# Reshaping an antibody against a DUF488 domain protein

An arginine on a loop of a bacterial DUF488 domain-containing protein meets acidic, polar and aromatic side chains from both halves of an antibody Fv. That protein is our target, and the Fv is the binder we modify. Every structure and outcome here comes from computation, with nothing measured at the bench.

Target sequence: MTVRIVRLGSPRTEDEGTRIGTVRRPPRGVPKAEFASGNWYDVWYPNLAPSLETMKLGQAAASPEQWRAFEKQYKSEMSTPETSRTIELLATLSRQSNFSVGCYCEDEAHCHRSILRHLLEQAGADVHP

Starting binder: VH: EVQLVQSGAEVKKPGESLKISCKGSGYTYDTTFIGWVRQMPGKGLEWMGIILSDNGVARYSPSFQGQVTISADKSISTAYLQWSSLKASDTAMYYCAREDHDHYGFDFWGQGTLVTVSS VL: DIVMTQSPDSLAVSLGERATINCKSSQSLVNYYDGTNDLAWYQQKPGQPPKLLIYWAHYRFSGVPDRFSGSGSGTDFTLTISSLQAEDVAVYYCQQTVQVPDTFGQGTKVEIK

Predicted complex (target, then binder):
């Protein structure tokens, strides 16, 4: 039983389970009825997405230093009672069931899902490699 | 620094084909939306369409559906706008612009490609 | 399609005075998912591409002087230049981004009186 970190819109793996979209908004121009069938997500959970201001830091980042500013701010947002408790819950569930979390960016290394992977690992999640 | 660099100005005759390009660069979130905007001489901005460069799915304004093709090659961070048969009325400035997944506005714009179609 | 109507079509303002541009939409621009008003303002100087000024109706884009402000909600929006400078001579456009296809207003030309 494991949690996968996925790019929303990518093909599903056989045992992926529920795909959780940790994004502020749905994919542009896709009807709601197609979110699941189009492999975007099954459940929308924006509470683990970066805030607007944090997103803009990541989008403007052109250097490793600027990217670290985004990481610091996202980690700060994921340290509130609501977000940190959700991460702990998901980490516990990952050891007993299959599911995934994701965001839109193609490159995980430059998307908040890379940081969310780390936070889940720190919380004791069984994270698929 | 985010940059969108478009291909150079084009002078064409009616009936010819054309493909213009928009290459993105800079260290950012991997944004996947590129839009195309037409500005006819002395006129305002017209939204033509947008492409999710990741899966190549384009959405068009009804006015441009079937008139142009929007495509992308994500391996080289490049979007394209293409005509199979140009008309004189296609004479305009064409901009590409990057769209953020969250605010949906165009935060960075290319320099524009002037397309002139005349006999 | 959502129709965007700007007023006035042109505006002459003395240096240092306030310029006000209105934008009305045929439908609400409130995003269902997060409650933001998906309206953007652009400045286009002669011979240049447009530049983003305001997103989400009232958030200033990076590097935009604080004399530019956006306000409004739902269907009625305003761009305000609190103290017009010579470099603010341009055409200003609003754009709705709540619904595909996006649509622009027709533009408002701002000149020095």

Binder residues carry the label VH (heavy chain) or VL (light chain), and numbering runs sequentially along each chain.

The arginine is target R25, which starts out in salt bridges with VL D34 and VL D38. Nearby, target R28 pairs with VH E99 and VL D102. Each design below is built from the best design so far and compared with it.

## 1. VH D102E and VL T36A

With VH D102E in CDR-H3 and VL T36A in CDR-L1, the Fv is predicted to bind better. The longer acid stays against target M55, although its backbone hydrogen bond to target R25 is absent here. The alanine trades threonine's hydrogen bond to R25 for contact with target L52, a suitable partner for a methyl group.

The binder also shifts, bringing VH T28 against target E106 and VH T31 against target R7, while VH K74 loses its salt bridge to E106. Neither replacement can be credited alone, and both are carried forward.

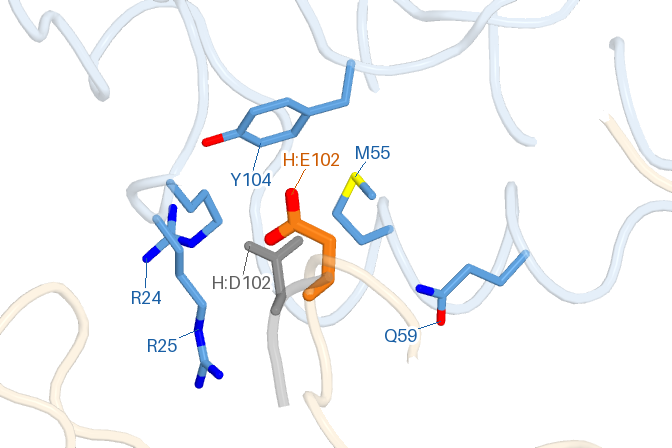
VH D102E is shown with target R24, R25, M55, Q59 and Y104, with the old side chain gray, the new one orange and the target blue. Here and below, any dashes link polar atoms that lie close in one sampled model; the text goes by what most predictions agree on, which may be fewer bonds.

## 2. VH F33W and VL V100I

Adding VH F33W in CDR-H1 and VL V100I in CDR-L3 raises predicted affinity. The old side chains only graze target R28, whereas both larger ones rest against it. Arginine offers a hydrocarbon stem and a flat head as well as a charge, so fuller packing plausibly explains the gain. The pair is kept.

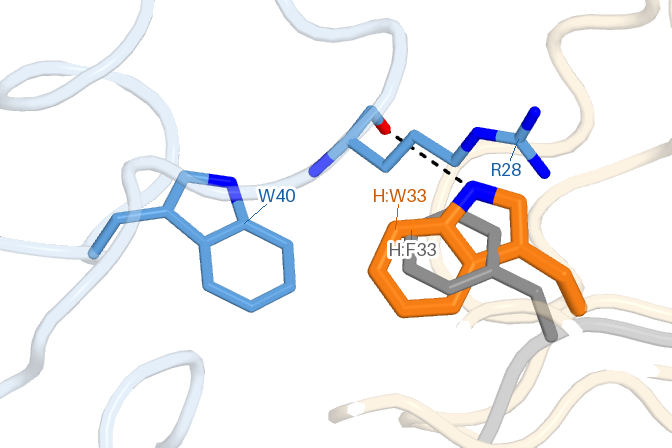
VH F33W is shown beside target R28 and W40.

## 3. VL N31S

The CDR-L1 replacement VL N31S is predicted to be harmful. Asparagine lies against target R25, which the shorter serine hardly reaches. That lost contact is the likely cost, and asparagine stays.

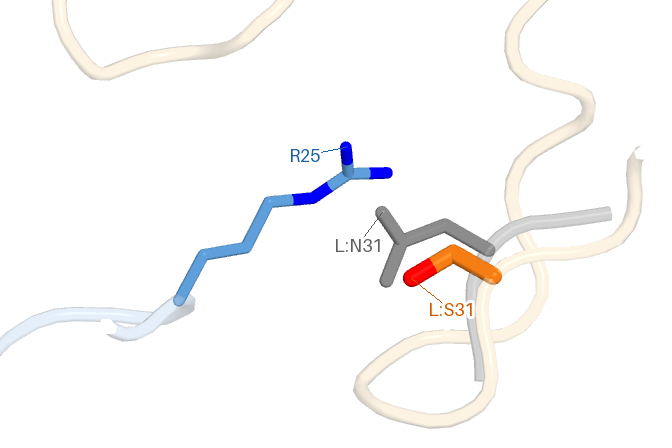
VL N31S appears with target R25.

## 4. VH Y104T and VL I100S

When VH Y104T in CDR-H3 joins VL I100S, predicted affinity falls. The tyrosine spans target R25 and R28, while threonine instead touches and hydrogen-bonds to target K56. Serine gives up isoleucine's contact with R28 and finds no lasting partner. The binder shifts, and the new contacts apparently cannot repay the lost packing. Both replacements are dropped.

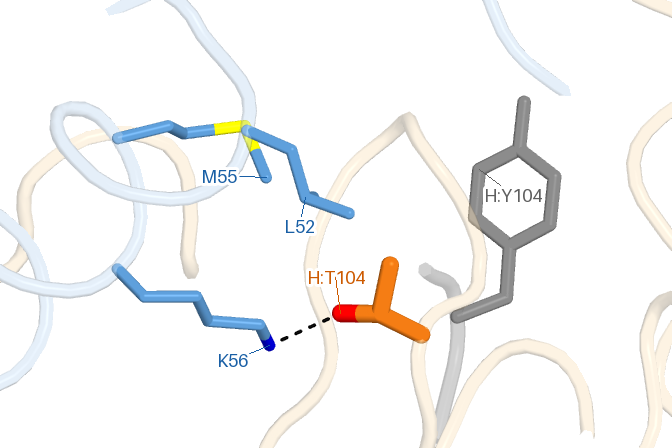
VH Y104T is shown near target L52, M55 and K56, with the old binder overlaid on the new pose.

## 5. VL D38R and VL I100L

A design with VL D38R in CDR-L1 and VL I100L is predicted to bind far worse. It cannot be placed reliably on the target, so its contacts are unknown. Previously, the aspartate pairs with target R25 and the isoleucine touches target R28. Putting a positive charge opposite R25 is the likelier problem, though this design cannot separate the replacements. Neither is kept.

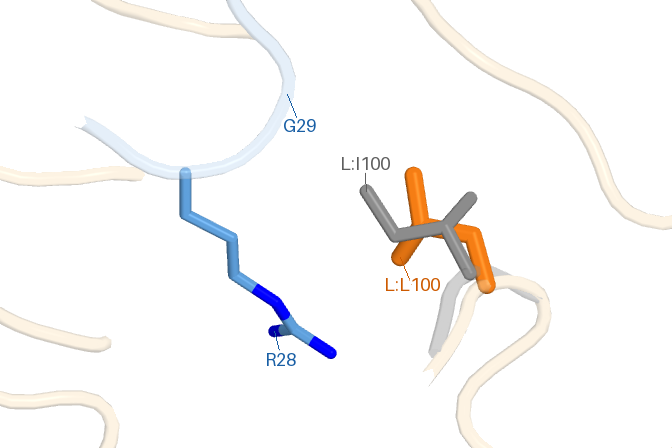
VL I100L is shown with target R28 and G29, with the variant superimposed on the earlier pose.

## 6. VL Y59R and VL T97N

Together, VL Y59R in CDR-L2 and VL T97N in CDR-L3 lower predicted affinity. Tyrosine's contact with target K56 dwindles with arginine, which shares the lysine's charge. Asparagine loses the backbone hydrogen bond that threonine makes to target R28. Meanwhile, VH H103 takes over from VH Y104 against target R25 and R28. Any of these changes could contribute, and the design is set aside.

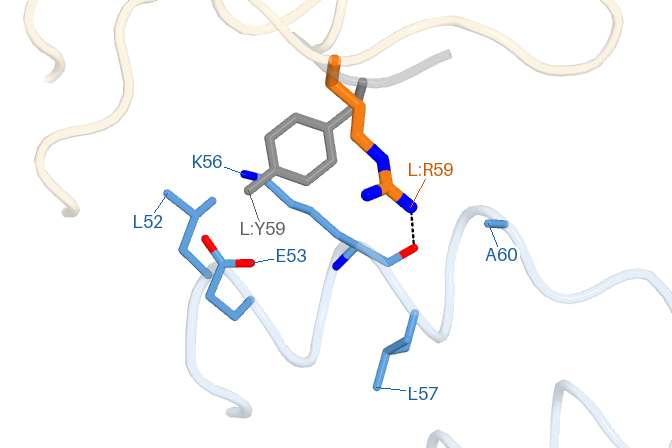
VL Y59R is drawn among target L52, E53, K56, L57 and A60.

## 7. VH Y104A and VL D38E

With VH Y104A and VL D38E, predicted affinity falls steeply. Glutamate preserves the salt bridge to target R25, but alanine loses the ring's contacts with target R25 and R28, and VL I100 also comes away from R28. The missing ring seems the main cause, although the longer acid may fit less well too. Both are rejected.

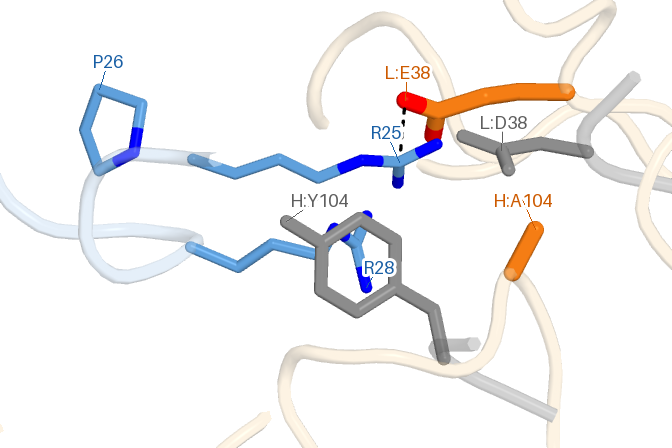
VH Y104A and VL D38E are shown with target R25, P26 and R28.

## 8. VH H101M and VL D34Q

Combining VH H101M in CDR-H3 with VL D34Q in CDR-L1 is predicted to be very harmful. Methionine, like histidine, lies against target Y104. Neutral glutamine still hydrogen-bonds to target R25 but forfeits aspartate's salt bridges with target R24 and R25. The binder moves, and its losses include the VL T97 hydrogen bond to target R28. Removing the charge is a plausible cause, though it is not tested alone. Neither replacement stays.

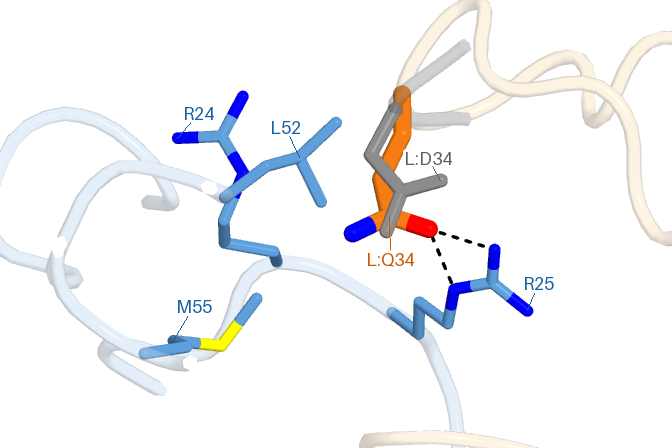
VL D34Q appears with target R24, R25, L52 and M55.

## 9. VL I100L

On its own, VL I100L is predicted to be harmless, with no clear gain. Leucine only brushes target R28 and G29, yet this similarly sized hydrophobic residue seems sufficient. That points to VL D38R as the main problem in design 5. The best design so far retains isoleucine.

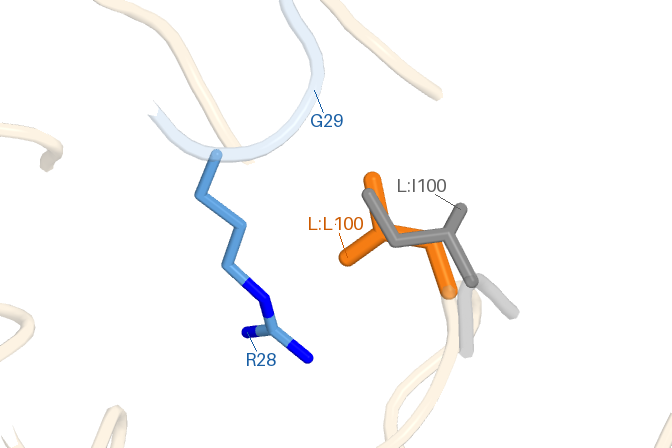
VL I100L is drawn beside target R28 and G29.

## 10. VL N31V and VL D38P

With VL N31V and VL D38P, the Fv is predicted to bind much worse. Both original residues engage target R25, by packing and by a salt bridge respectively, and no trustworthy complex emerges without them. Proline removes the charge and may also distort the backbone of CDR-L1. The pair is discarded.

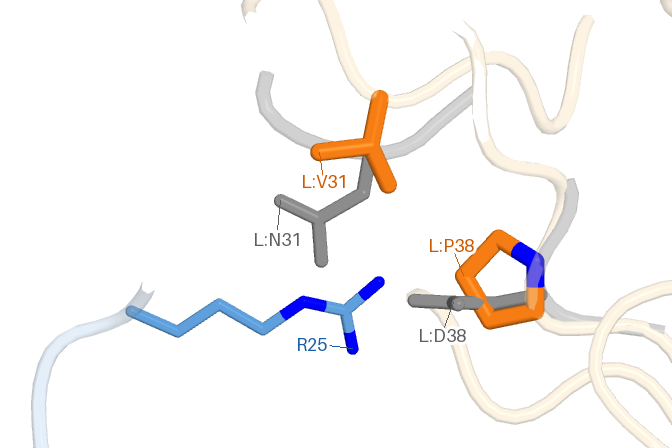
VL N31V and VL D38P are shown with target R25, with the variant placed on the earlier pose.

## 11. VL Y55F

The framework replacement VL Y55F leaves predicted affinity about the same. Phenylalanine settles against target Q59, which tyrosine only skims in this comparison. The hydroxyl appears dispensable, but removing it brings no clear benefit, so tyrosine remains.

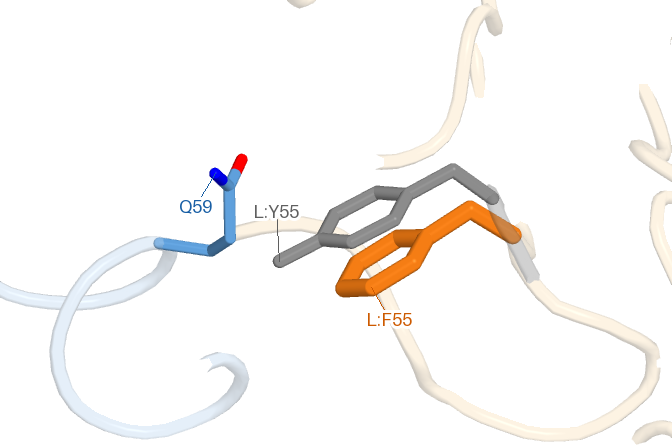
VL Y55F is shown next to target Q59.

## 12. VH E102Y

With VH E102Y, the Fv is predicted to bind about as well as before. Glutamate touches target M55 and, in this comparison, makes a backbone hydrogen bond to target R25. Tyrosine loses that bond, keeps M55, and reaches target Y104 and C105, hydrogen-bonding to their backbone. Gains and losses may cancel, so a broader contact need not be a better one. Glutamate stays.

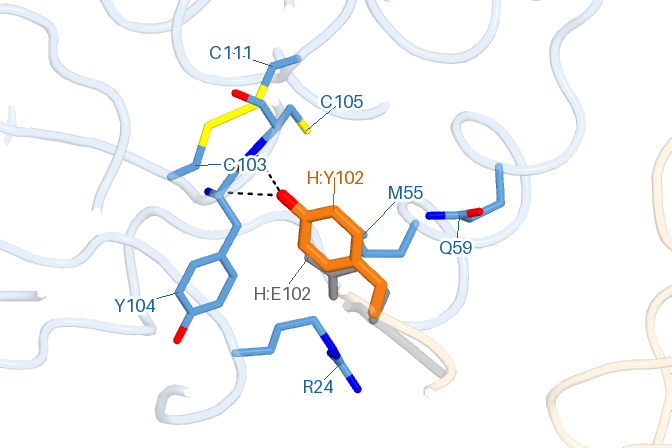
VH E102Y is drawn with target residues including M55, Q59, Y104 and C105.

## 13. VL Y59S

VL Y59S is predicted to be helpful. Serine gives up most of tyrosine's contact with target K56, while nearby VL W56 gains contact with target Q59. A small neutral residue may let the tryptophan settle, though the contacts do not fully explain the gain. Serine is carried forward.

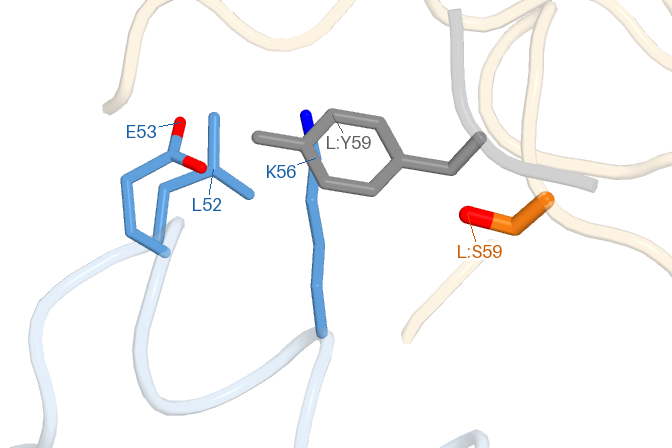
VL Y59S appears with target L52, E53 and K56.

## 14. VH T28D and VL H58D

VH T28D in CDR-H1 and VL H58D in CDR-L2 leave predicted affinity essentially unchanged. VH D28 keeps threonine's contact with target E106, adding a backbone hydrogen bond to it and a salt bridge to target R7. VL D58 pairs with target K56, where histidine has no stable partner, but VL D34 loses its packing against target R24. The cost of stripping water from the charges may offset the new bridges. Neither replacement is adopted.

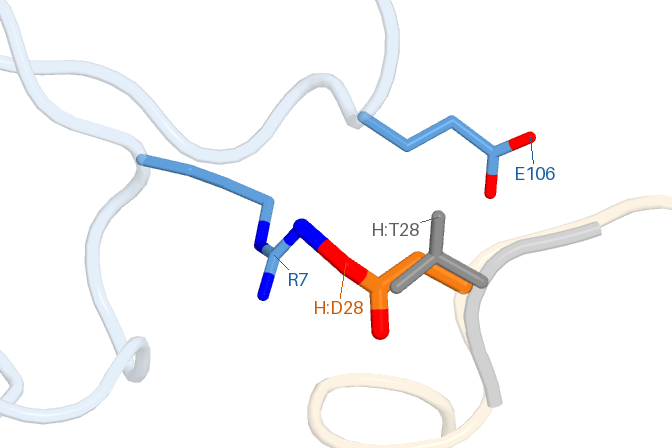
VH T28D is shown with target R7 and E106.

## The resulting binder

Design 13 is the best overall and is predicted to bind far better than the start. It carries VH F33W, VH D102E, VL T36A, VL Y59S and VL V100I, and its interface is modelled with confidence.

Final binder: VH: EVQLVQSGAEVKKPGESLKISCKGSGYTYDTTWIGWVRQMPGKGLEWMGIILSDNGVARYSPSFQGQVTISADKSISTAYLQWSSLKASDTAMYYCAREDHEHYGFDFWGQGTLVTVSS VL: DIVMTQSPDSLAVSLGERATINCKSSQSLVNYYDGANDLAWYQQKPGQPPKLLIYWAHSRFSGVPDRFSGSGSGTDFTLTISSLQAEDVAVYYCQQTVQIPDTFGQGTKVEIK

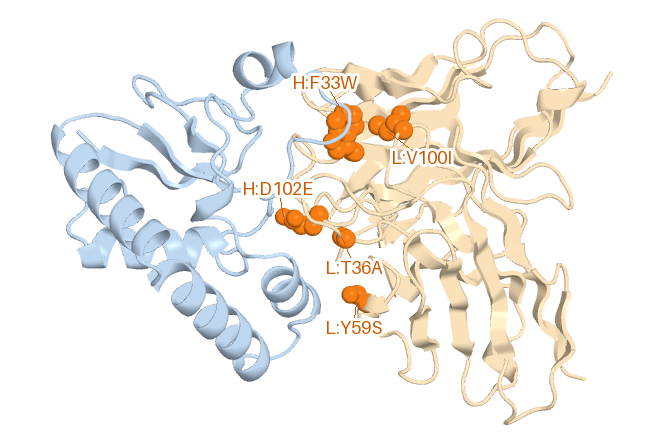
The whole final complex shows the target in pale blue, the binder in pale orange and the side chains that differ from the start as orange spheres.

## What this target wants

The predictions favor surrounding the target's loop arginines with both negative charge and close packing. VL D34 pairs with target R24 and R25, VL D38 with R25, and VH E99 and VL D102 with target R28, although the last two acids are never varied. Around them, the favored residues are an aromatic at VH 104, asparagine at VL 31, threonine at VL 97, and isoleucine or leucine at VL 100. VH W33 and VL A36 also belong to the favored design, but each is supported only as part of a pair.

Near target K56, the predictions prefer a small serine to tyrosine at VL 59. They accept either tested ring at VL 55, and glutamate or tyrosine at VH 102. They disfavor designs that remove or reverse the CDR-L1 negative charges or shrink the side chains lying against target R25 and R28, and they show no clear reward for the added salt bridges to target R7 and K56.